A valine on one of the target's strands lies at the heart of this site, with other greasy side chains beside it and glutamates around the edges. The target is a rhodanese-like domain-containing protein from a Chitinophagales bacterium, and the binder is a 74-residue minibinder. Nothing here is measured: every structure and outcome is computed by prediction.

Target sequence: MNTMIPSITLHELKNLLEKDHEKVLLIDVRSKEEFETQHIPGAVNIPASELKELEQNSTERKTIVTICNHGGNRSQNAAQAFRDSGAKNSHYLEGGTAGWFDQETKVSSIH

Starting binder: PPREVLVDEVITESGPAYTAVDEDGEPVRLAVRALRRDENGRRVAIVVLLVRKRLRTATYRIEGRRLVFVREDN

Structure prediction before any mutation:
């Protein structure tokens, strides 16, 4: 449906990783080639076309954050797919991979 | 999770994806979430694995290119 898919901001993600690093699954749904070029540290690559192959109960008890380049359709659709399969705590990352590295660059430049 | 995983290069940092196989030679897709040391100073990796269509989070002890299973992290 056109209901908004829950998102997580870069700030919220960094906080979550600091608190419960092991309880977060970072799932990069871009192509293998996009992932190998640059990806958020610790993300596992599961291209969007492969998501239907996952067992439905494989992500229970984890916070799932789906990632694409900018938080667009691939990551939003992936988060919805995880939620439809029972992973109720699934979100897409606002700003995506580009936002993550752009924010890191700004922080480094300030100091 | 696999009892052992062989990676294609020595793990020196978290973040990069590694090409890996399990003890049976089957491909394992894995990402290193964190690197830590255990109570004996041995390096351990917290990894996310895709194995037989299941995503698993587990702790492995690092012995060169070999990862040795310690525990699954639910």
């Amino acid at each position: 449906m056109n209901t908004m898919i829950p998102s997580i901001t870069l700030h919220e993600l960094k906080n979550l990783l600091e608190k419960d690093h092991e309880k977060v699954l970072l799932i990069d749904v871009r192509s293998k080639e996009e992932f190998e070029t640059q990806h958020i540290p610790g993300a596992v690559n599961i291209p969007a076309s492969e998501l239907k192959e996952l067992e439905q109960n494989s992500t229970e008890r984890k916070t799932i954050v789906t990632i694409c380049n900018h938080g667009g359709n691939r990551s939003q659709n992936a988060a919805q797919a995880f939620r439809d399969s029972g992973a109720k705590n699934s979100h897409y990352l606002e700003g995506g991979t580009a936002g993550w590295f752009d924010q890191e660059t700004k922080v480094s430049s300030i100091h | 999770p696999p009892r052992e995983v062989l990676v294609d290069e020595v793990i020196t940092e978290s973040g990069p994806a590694y090409t890996a196989v399990d003890e049976d030679g089957e491909p394992v897709r894995l990402a290193v979430r964190a690197l830590r040391r255990d109570e004996n100073g041995r390096r351990v990796a917290i990894v996310v694995l895709l194995v037989r269509k299941r995503l698993r989070t587990a702790t492995y002890r690092i012995e060169g290119r070999r990862l040795v299973f310690v525990r699954e992290d639910n």

At the start, binder strands cover that valine, Val44, and the target's Leu25 and Ile46, while a binder loop pairs its backbone with target Glu55. Each trial is made on the baseline, the best design so far, and compared with it.

Trial 1 is R33A. The binder's Arg33, on a strand, hydrogen-bonds to the backbone of target His21 and Val24 and leans on His21 and Leu26. The variant is a better predicted binder and becomes the baseline. Ala33 only grazes target His21 and Gly42, so the contacts do not explain the gain; the long arginine may have been an awkward fit.

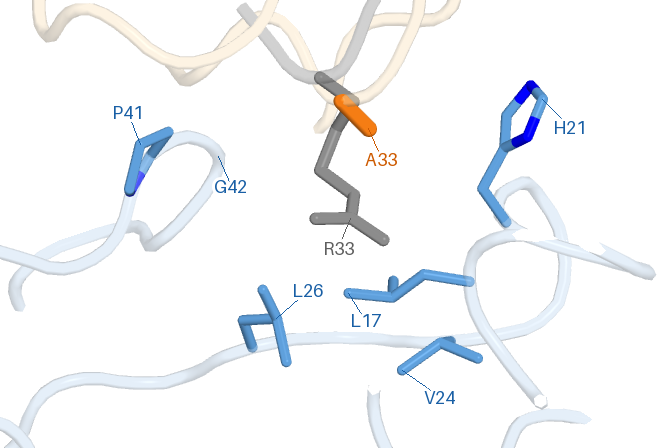
R33A near target His21, Val24 and Leu26, with the old side chain gray, the new one orange and target residues blue. Each close-up shows one of several predicted models, with close polar atoms joined by dashes; the text goes by what most predictions agree on, which may be fewer bonds.

Trial 2 makes the swap K53R in a binder loop, where the lysine rests against target Glu53 and pairs backbones with Glu55. The score is about level, and the baseline stays. Arginine keeps both contacts and adds target Leu54. A backbone bond is probably indifferent to which long, positive side chain sits here.

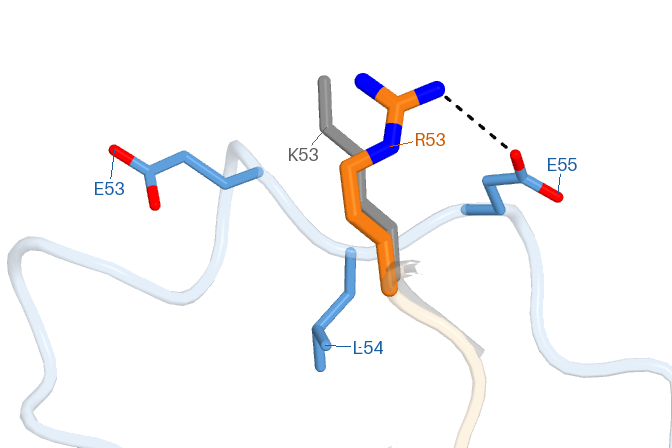
K53R beside target Glu53, Leu54 and Glu55.

In trial 3, A17S replaces a loop alanine lying against target Phe35. The result is inferior by the score and is dropped. Ser17 keeps that contact and adds a hydrogen bond to the backbone of target Ala43, which perhaps fails to repay the cost of taking a hydroxyl out of water.

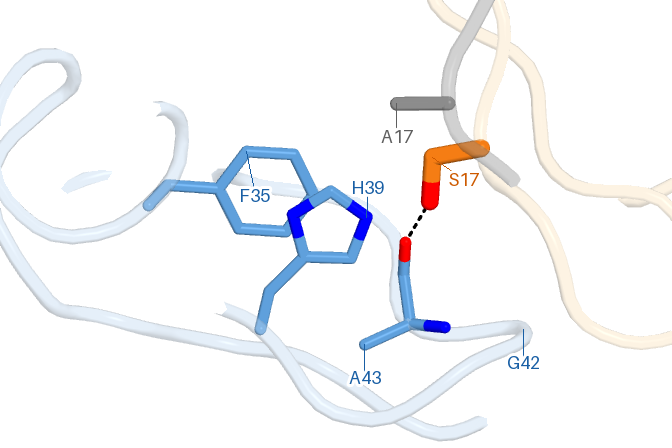
A17S with target Phe35 and Ala43.

Trial 4 combines G15S, P16A and R36E. Binder Gly15 and Pro16 brush the target loop at His39, and Arg36 hydrogen-bonds to target His21. This is a poorer predicted binder, and it cannot be placed reliably on the target. Losing glycine and proline may reshape the binder loop, and the new glutamate may repel target Glu22, but the effects cannot be separated.

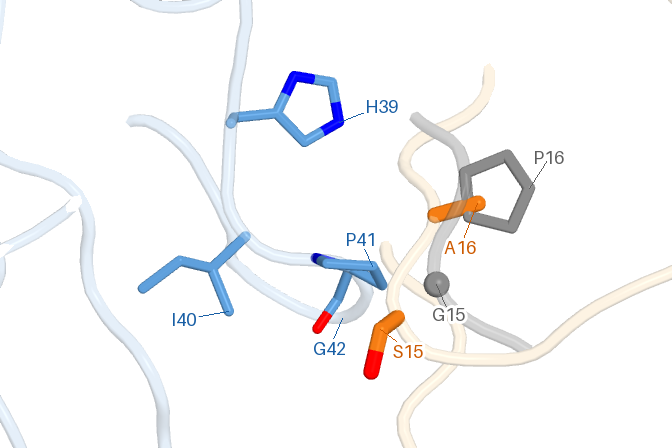
G15S and P16A near target His39, Pro41 and Gly42, laid onto the baseline pose.

Trial 5 brings V48M, R54Y and L55Y, all on strands. Binder Val48 covers target Leu25 and Val44, Arg54 lies along Glu55 and Ser58, and Leu55 meets Leu25, Ile46 and Thr59. By the score the variant is far inferior. Its placement is uncertain, possibly because bulkier residues overfill the hydrophobic middle of the interface.

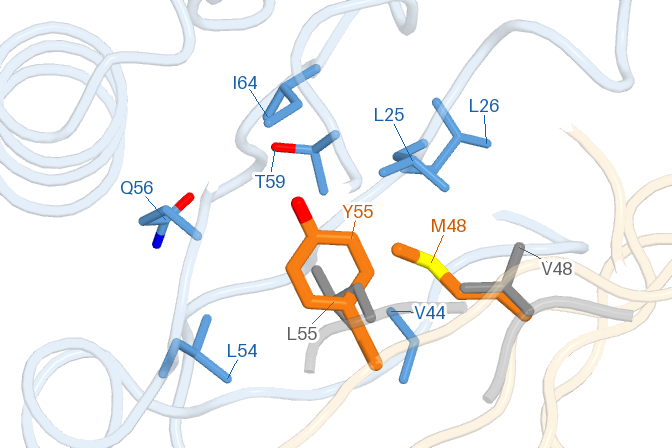
L55Y and V48M near target Leu25, Val44 and Thr59, laid onto the baseline pose.

The swaps in trial 6 are A34M, R52Y and L55M. Binder Ala34 sits against target His21, Arg52 skims Glu55, and Leu55 lies on the patch around Leu25 and Ile46. A poorer predicted binder results. The binder moves: Met55 meets target Glu60 and Phe82, the other new residues find no lasting partner, and binder Arg29 leaves target Val44 and Asn45. No single swap can be blamed.

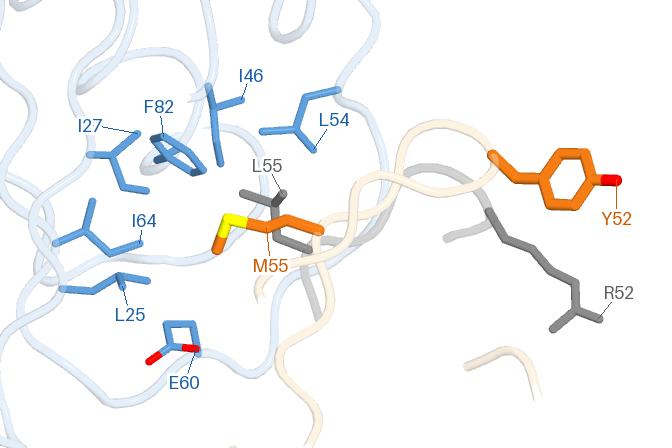
L55M and R52Y, with target Ile46, Glu60 and Phe82 drawn and the old binder laid onto the new pose.

Trial 7 tests R29L, A31Q and R52N. The binder's Arg29 touches target Val44, bonds to the Asn45 backbone and forms a salt bridge with Glu50. Its Ala31 lies against target Gly42 and Val44, and its Arg52 is just within reach of Glu55. The combination is a far poorer predicted binder, with no dependable docking. Leucine cannot make arginine's polar bonds, and glutamine may not fit where alanine did.

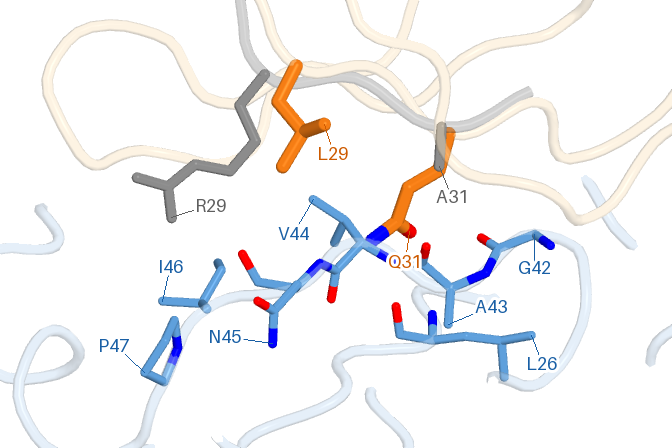
A31Q and R29L around target Gly42, Val44 and Asn45, laid onto the baseline pose.

Trial 8 joins S14L, P16T and K53R, all in loops. Binder Ser14 and Pro16 lightly touch target Pro41 and His39 respectively, while Lys53 holds Glu53 and Glu55. The variant is far superior by the score, and all three swaps enter the baseline.

The binder settles into a new position. Its Arg53 adds a hydrogen bond to the target Glu53 backbone and a salt bridge with Glu55, and its Gly15 pairs backbones with target Asn45. Binder Leu50 and Leu55 reach target Glu50 and Phe82, while Arg29 and Ala34 give up contacts. Leu14 and Thr16 themselves touch little. Since K53R alone changed little, the other swaps likely matter, perhaps by reshaping the loop around Gly15.

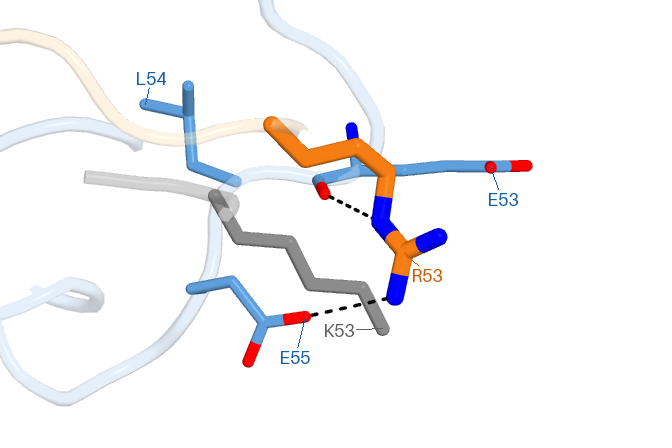
K53R with target Glu53, Leu54 and Glu55, the old binder laid onto the new pose.

Trial 9 applies L50K, R54Q and T57S to the strands. Binder Leu50 rests on target Glu50, Arg54 on Glu55, and Thr57 grazes Leu25, Glu60 and Lys62. Predicted binding is far poorer, and no trustworthy pose emerges. Putting a charge near target Ile46 and Leu54, or removing one beside Glu55, could each contribute.

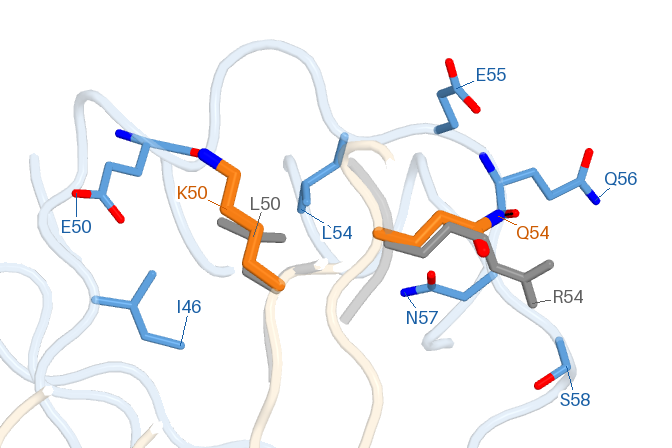
R54Q and L50K near target Glu50, Leu54 and Glu55.

Trial 10 takes R52N by itself, at a loop arginine that only skims target Glu55. It comes out inferior by the score. Asn52 skims the same residue, so contacts offer no explanation, though a positive charge near this acidic edge may help from a distance.

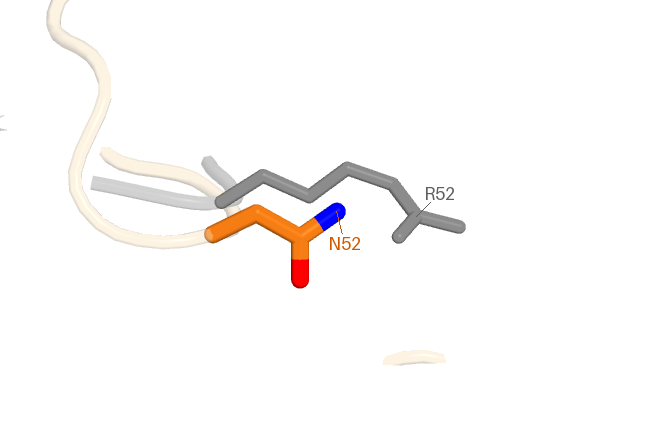
R52N, with no target residue close enough to be drawn.

In trial 11 the swaps are A17H, A33D and R36Y. Binder Ala17 and Ala33 brush target Asn45 and Val44 respectively, and Arg36 forms a salt bridge with Glu22. This design is a far poorer predicted binder and has no convincing placement. Plausible causes include the lost salt bridge and an aspartate close to hydrophobic Val44.

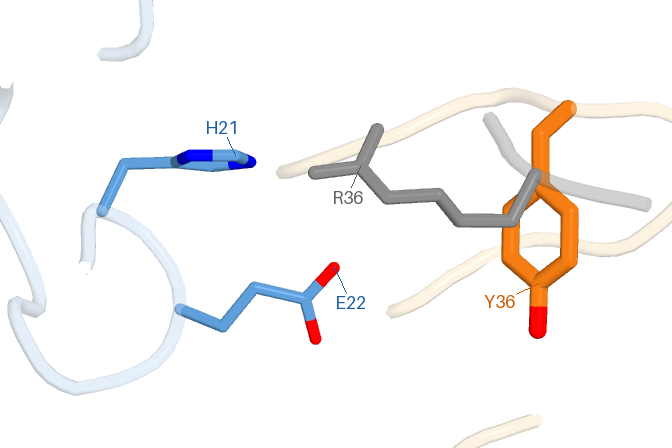
R36Y near target His21 and Glu22, laid onto the baseline pose.

Trial 12 is A31K, at the strand alanine pressed against target Val44. The score marks it far inferior, and the prediction no longer settles on a pose. This swap stands alone, so it implicates the position directly: a long, charged side chain probably finds neither room nor water against the valine.

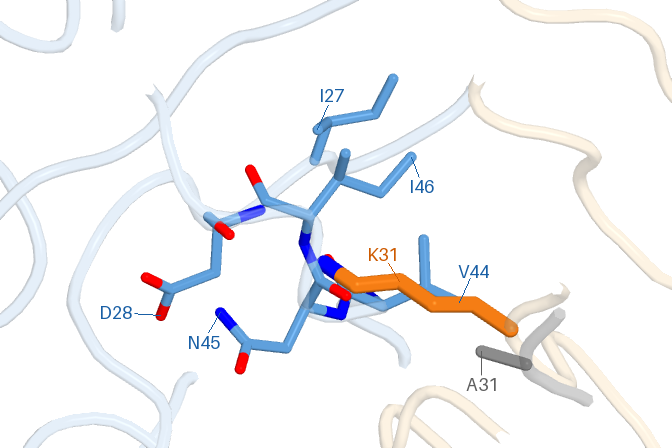
A31K near target Val44, Asn45 and Ile46, laid onto the baseline pose.

Trial 13 is A17F, where the loop alanine just reaches target Asn45. Predicted binding is about unchanged, and the swap is not kept. Phe17 spreads over target Val44, Asn45 and Ile46, and binder Leu55 and Thr57 pick up target Ile46 and Lys62. However, binder Leu50 leaves target Glu50, and the salt bridge to target Glu55 passes from binder Arg53 to Arg54. Gains and losses may cancel.

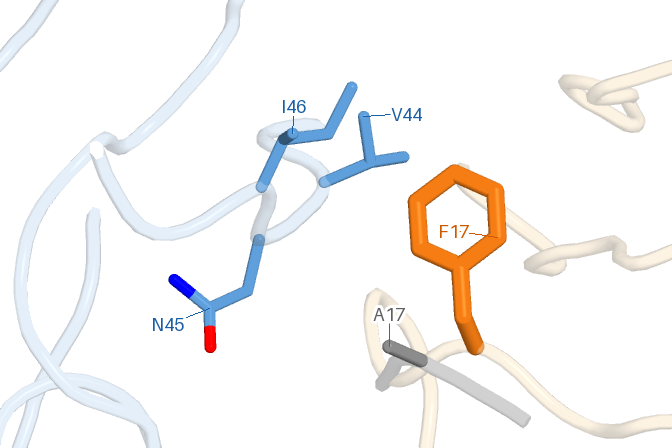
A17F with target Val44, Asn45 and Ile46.

Trial 14 groups V32A, A33V and L55M. Binder Val32 and Ala33 sit at the fringe of target Val44, and Leu55 contacts Phe82. The outcome is a far poorer predicted binder whose position is unresolved. Moving bulk along the strand may disturb its fit. Both designs with Met55 fare worse, but neither isolates it.

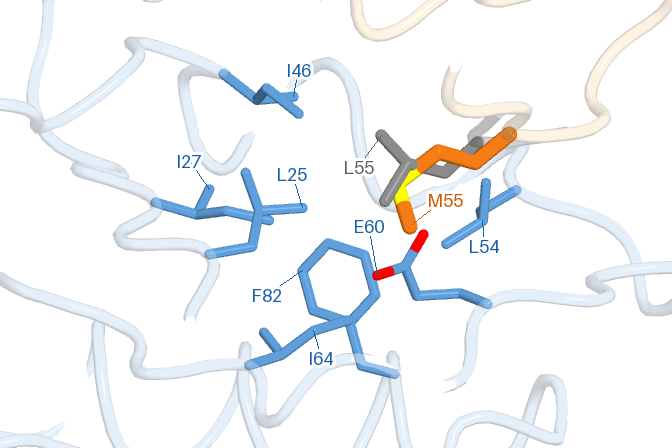
L55M near target Leu25, Ile46 and Phe82.

Trial 15 pairs A17F with E13A and V51I. Binder Ala17 grazes target Asn45, while Glu13, in a loop, and Val51, on a strand, have no consistent partner. Superior by the score, this variant takes over as the baseline. Phe17 covers target Val44 and Ile46, binder Leu50 trades target Glu50 for Leu54, and binder Leu55 meets Ile46 and Leu54, although Arg53 loses its salt bridge. Ala13 and Ile51 stay clear of the target. As A17F alone was neutral, one or both may help indirectly to seat this hydrophobic cluster.

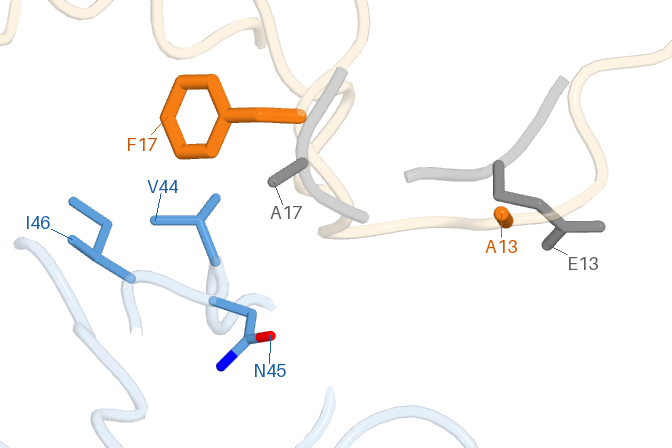
A17F and E13A, with target Val44, Asn45 and Ile46 drawn.

Trial 16 introduces L14H, A31S and D73Y. Binder Leu14 brushes target Phe35 and His39, Ala31 sits on Val44, and the loop residue Asp73 is near the like charge of Glu22. The design is far inferior by the score. Tyr73 lies against target Glu22 and Lys23, but His14 loses touch and Ser31 hardly reaches Val44. Binder Phe17 comes off its patch, and Gly15 loses its bond to target Asn45. These central losses probably outweigh any relief of repulsion at the rim.

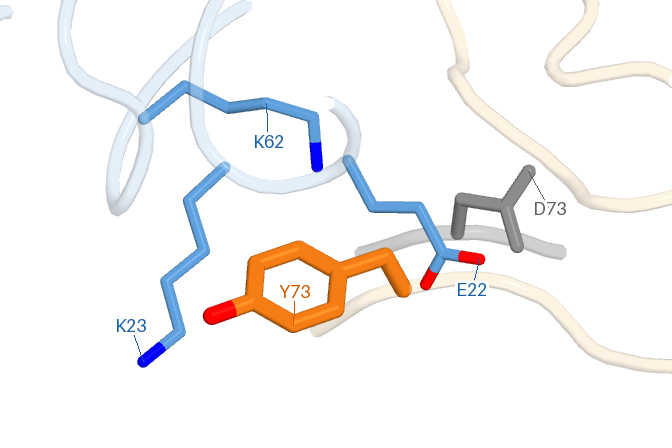
D73Y near target Glu22, Lys23 and Lys62.

Trial 17 consists of F17H, L50Y and R53K. Binder Phe17 covers target Val44 and Ile46, Leu50 touches Leu54, and Arg53 bonds to the backbones of Glu53 and Glu55. It is a far poorer predicted binder. The binder shifts, with Tyr50 on target Ile46 and Leu54, His17 disengaged, and Lys53 keeping only the Glu55 bond of the pair. Binder Arg29 regains target Asn45 and Glu50, but Gly15 lets go of Asn45 and Arg71 of Glu22. The more polar histidine may suit the greasy patch less well, though the swaps are confounded.

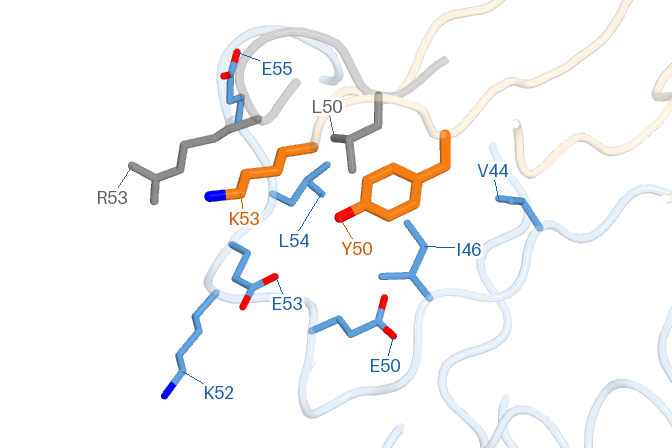
R53K and L50Y near target Ile46, Glu53, Leu54 and Glu55.

Trial 18 changes one loop with L14N, T16S and F17I. Binder Leu14 and Thr16 lightly touch the area around target Phe35, and Phe17 lies on Val44 and Ile46. The variant proves far inferior by the score. Asn14 gains a backbone hydrogen bond to target His39, but Ser16 and Ile17 make only glancing contacts. Binder Leu50 loses target Leu54, and Arg71 its salt bridge with Glu22. Isoleucine may lack the ring's reach, or the loop may have changed shape.

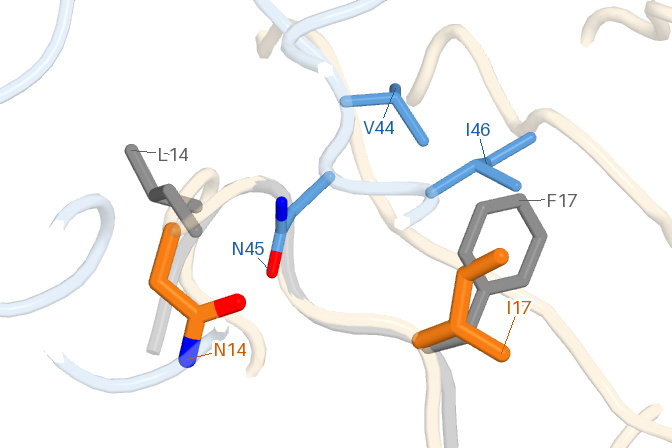
F17I and L14N, with target Val44, Asn45 and Ile46 drawn.

The best design overall comes from trial 15 and carries E13A, S14L, P16T, A17F, R33A, V51I and K53R. It is a far better predicted binder than the start, with a confidently modelled interface.

Final binder: PPREVLVDEVITALGTFYTAVDEDGEPVRLAVAALRRDENGRRVAIVVLLIRRRLRTATYRIEGRRLVFVREDN

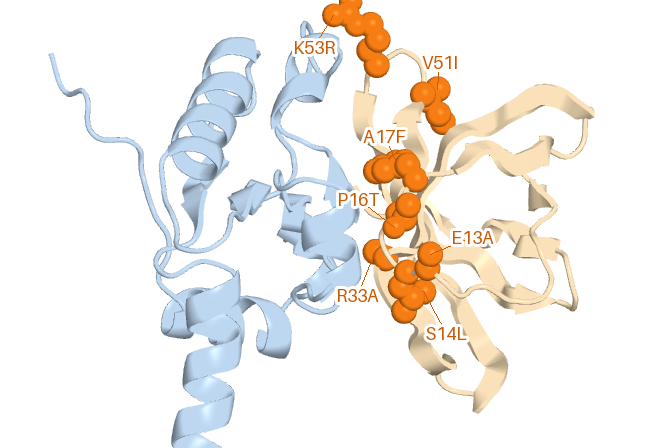
The final complex, target pale blue and binder pale orange, with side chains that differ from the start as orange spheres.

The predictions favor a binder that covers the target's Leu25, Val44, Ile46 and Leu54 with well-fitted nonpolar side chains. On the binder, that means a small alanine at 31, valine at 48, leucines at 50 and 55, and a phenylalanine at 17, which pays off only alongside other swaps. Backbone bonds flank this patch, from binder Gly15 to target Asn45 and from binder Arg53 to target Glu53 and Glu55. Positive residues appear to suit the acidic rim, with binder Arg52 near target Glu55 and binder Arg71 paired with target Glu22. At binder position 33, alanine is preferred to arginine.

The clearest thing to avoid is a long, charged residue at binder position 31. Trading away Arg52 is also disfavored, as is serine at 17, despite its added hydrogen bond. Larger or more polar replacements at 48, 50 and 55 look risky too, though that evidence comes only from combined swaps.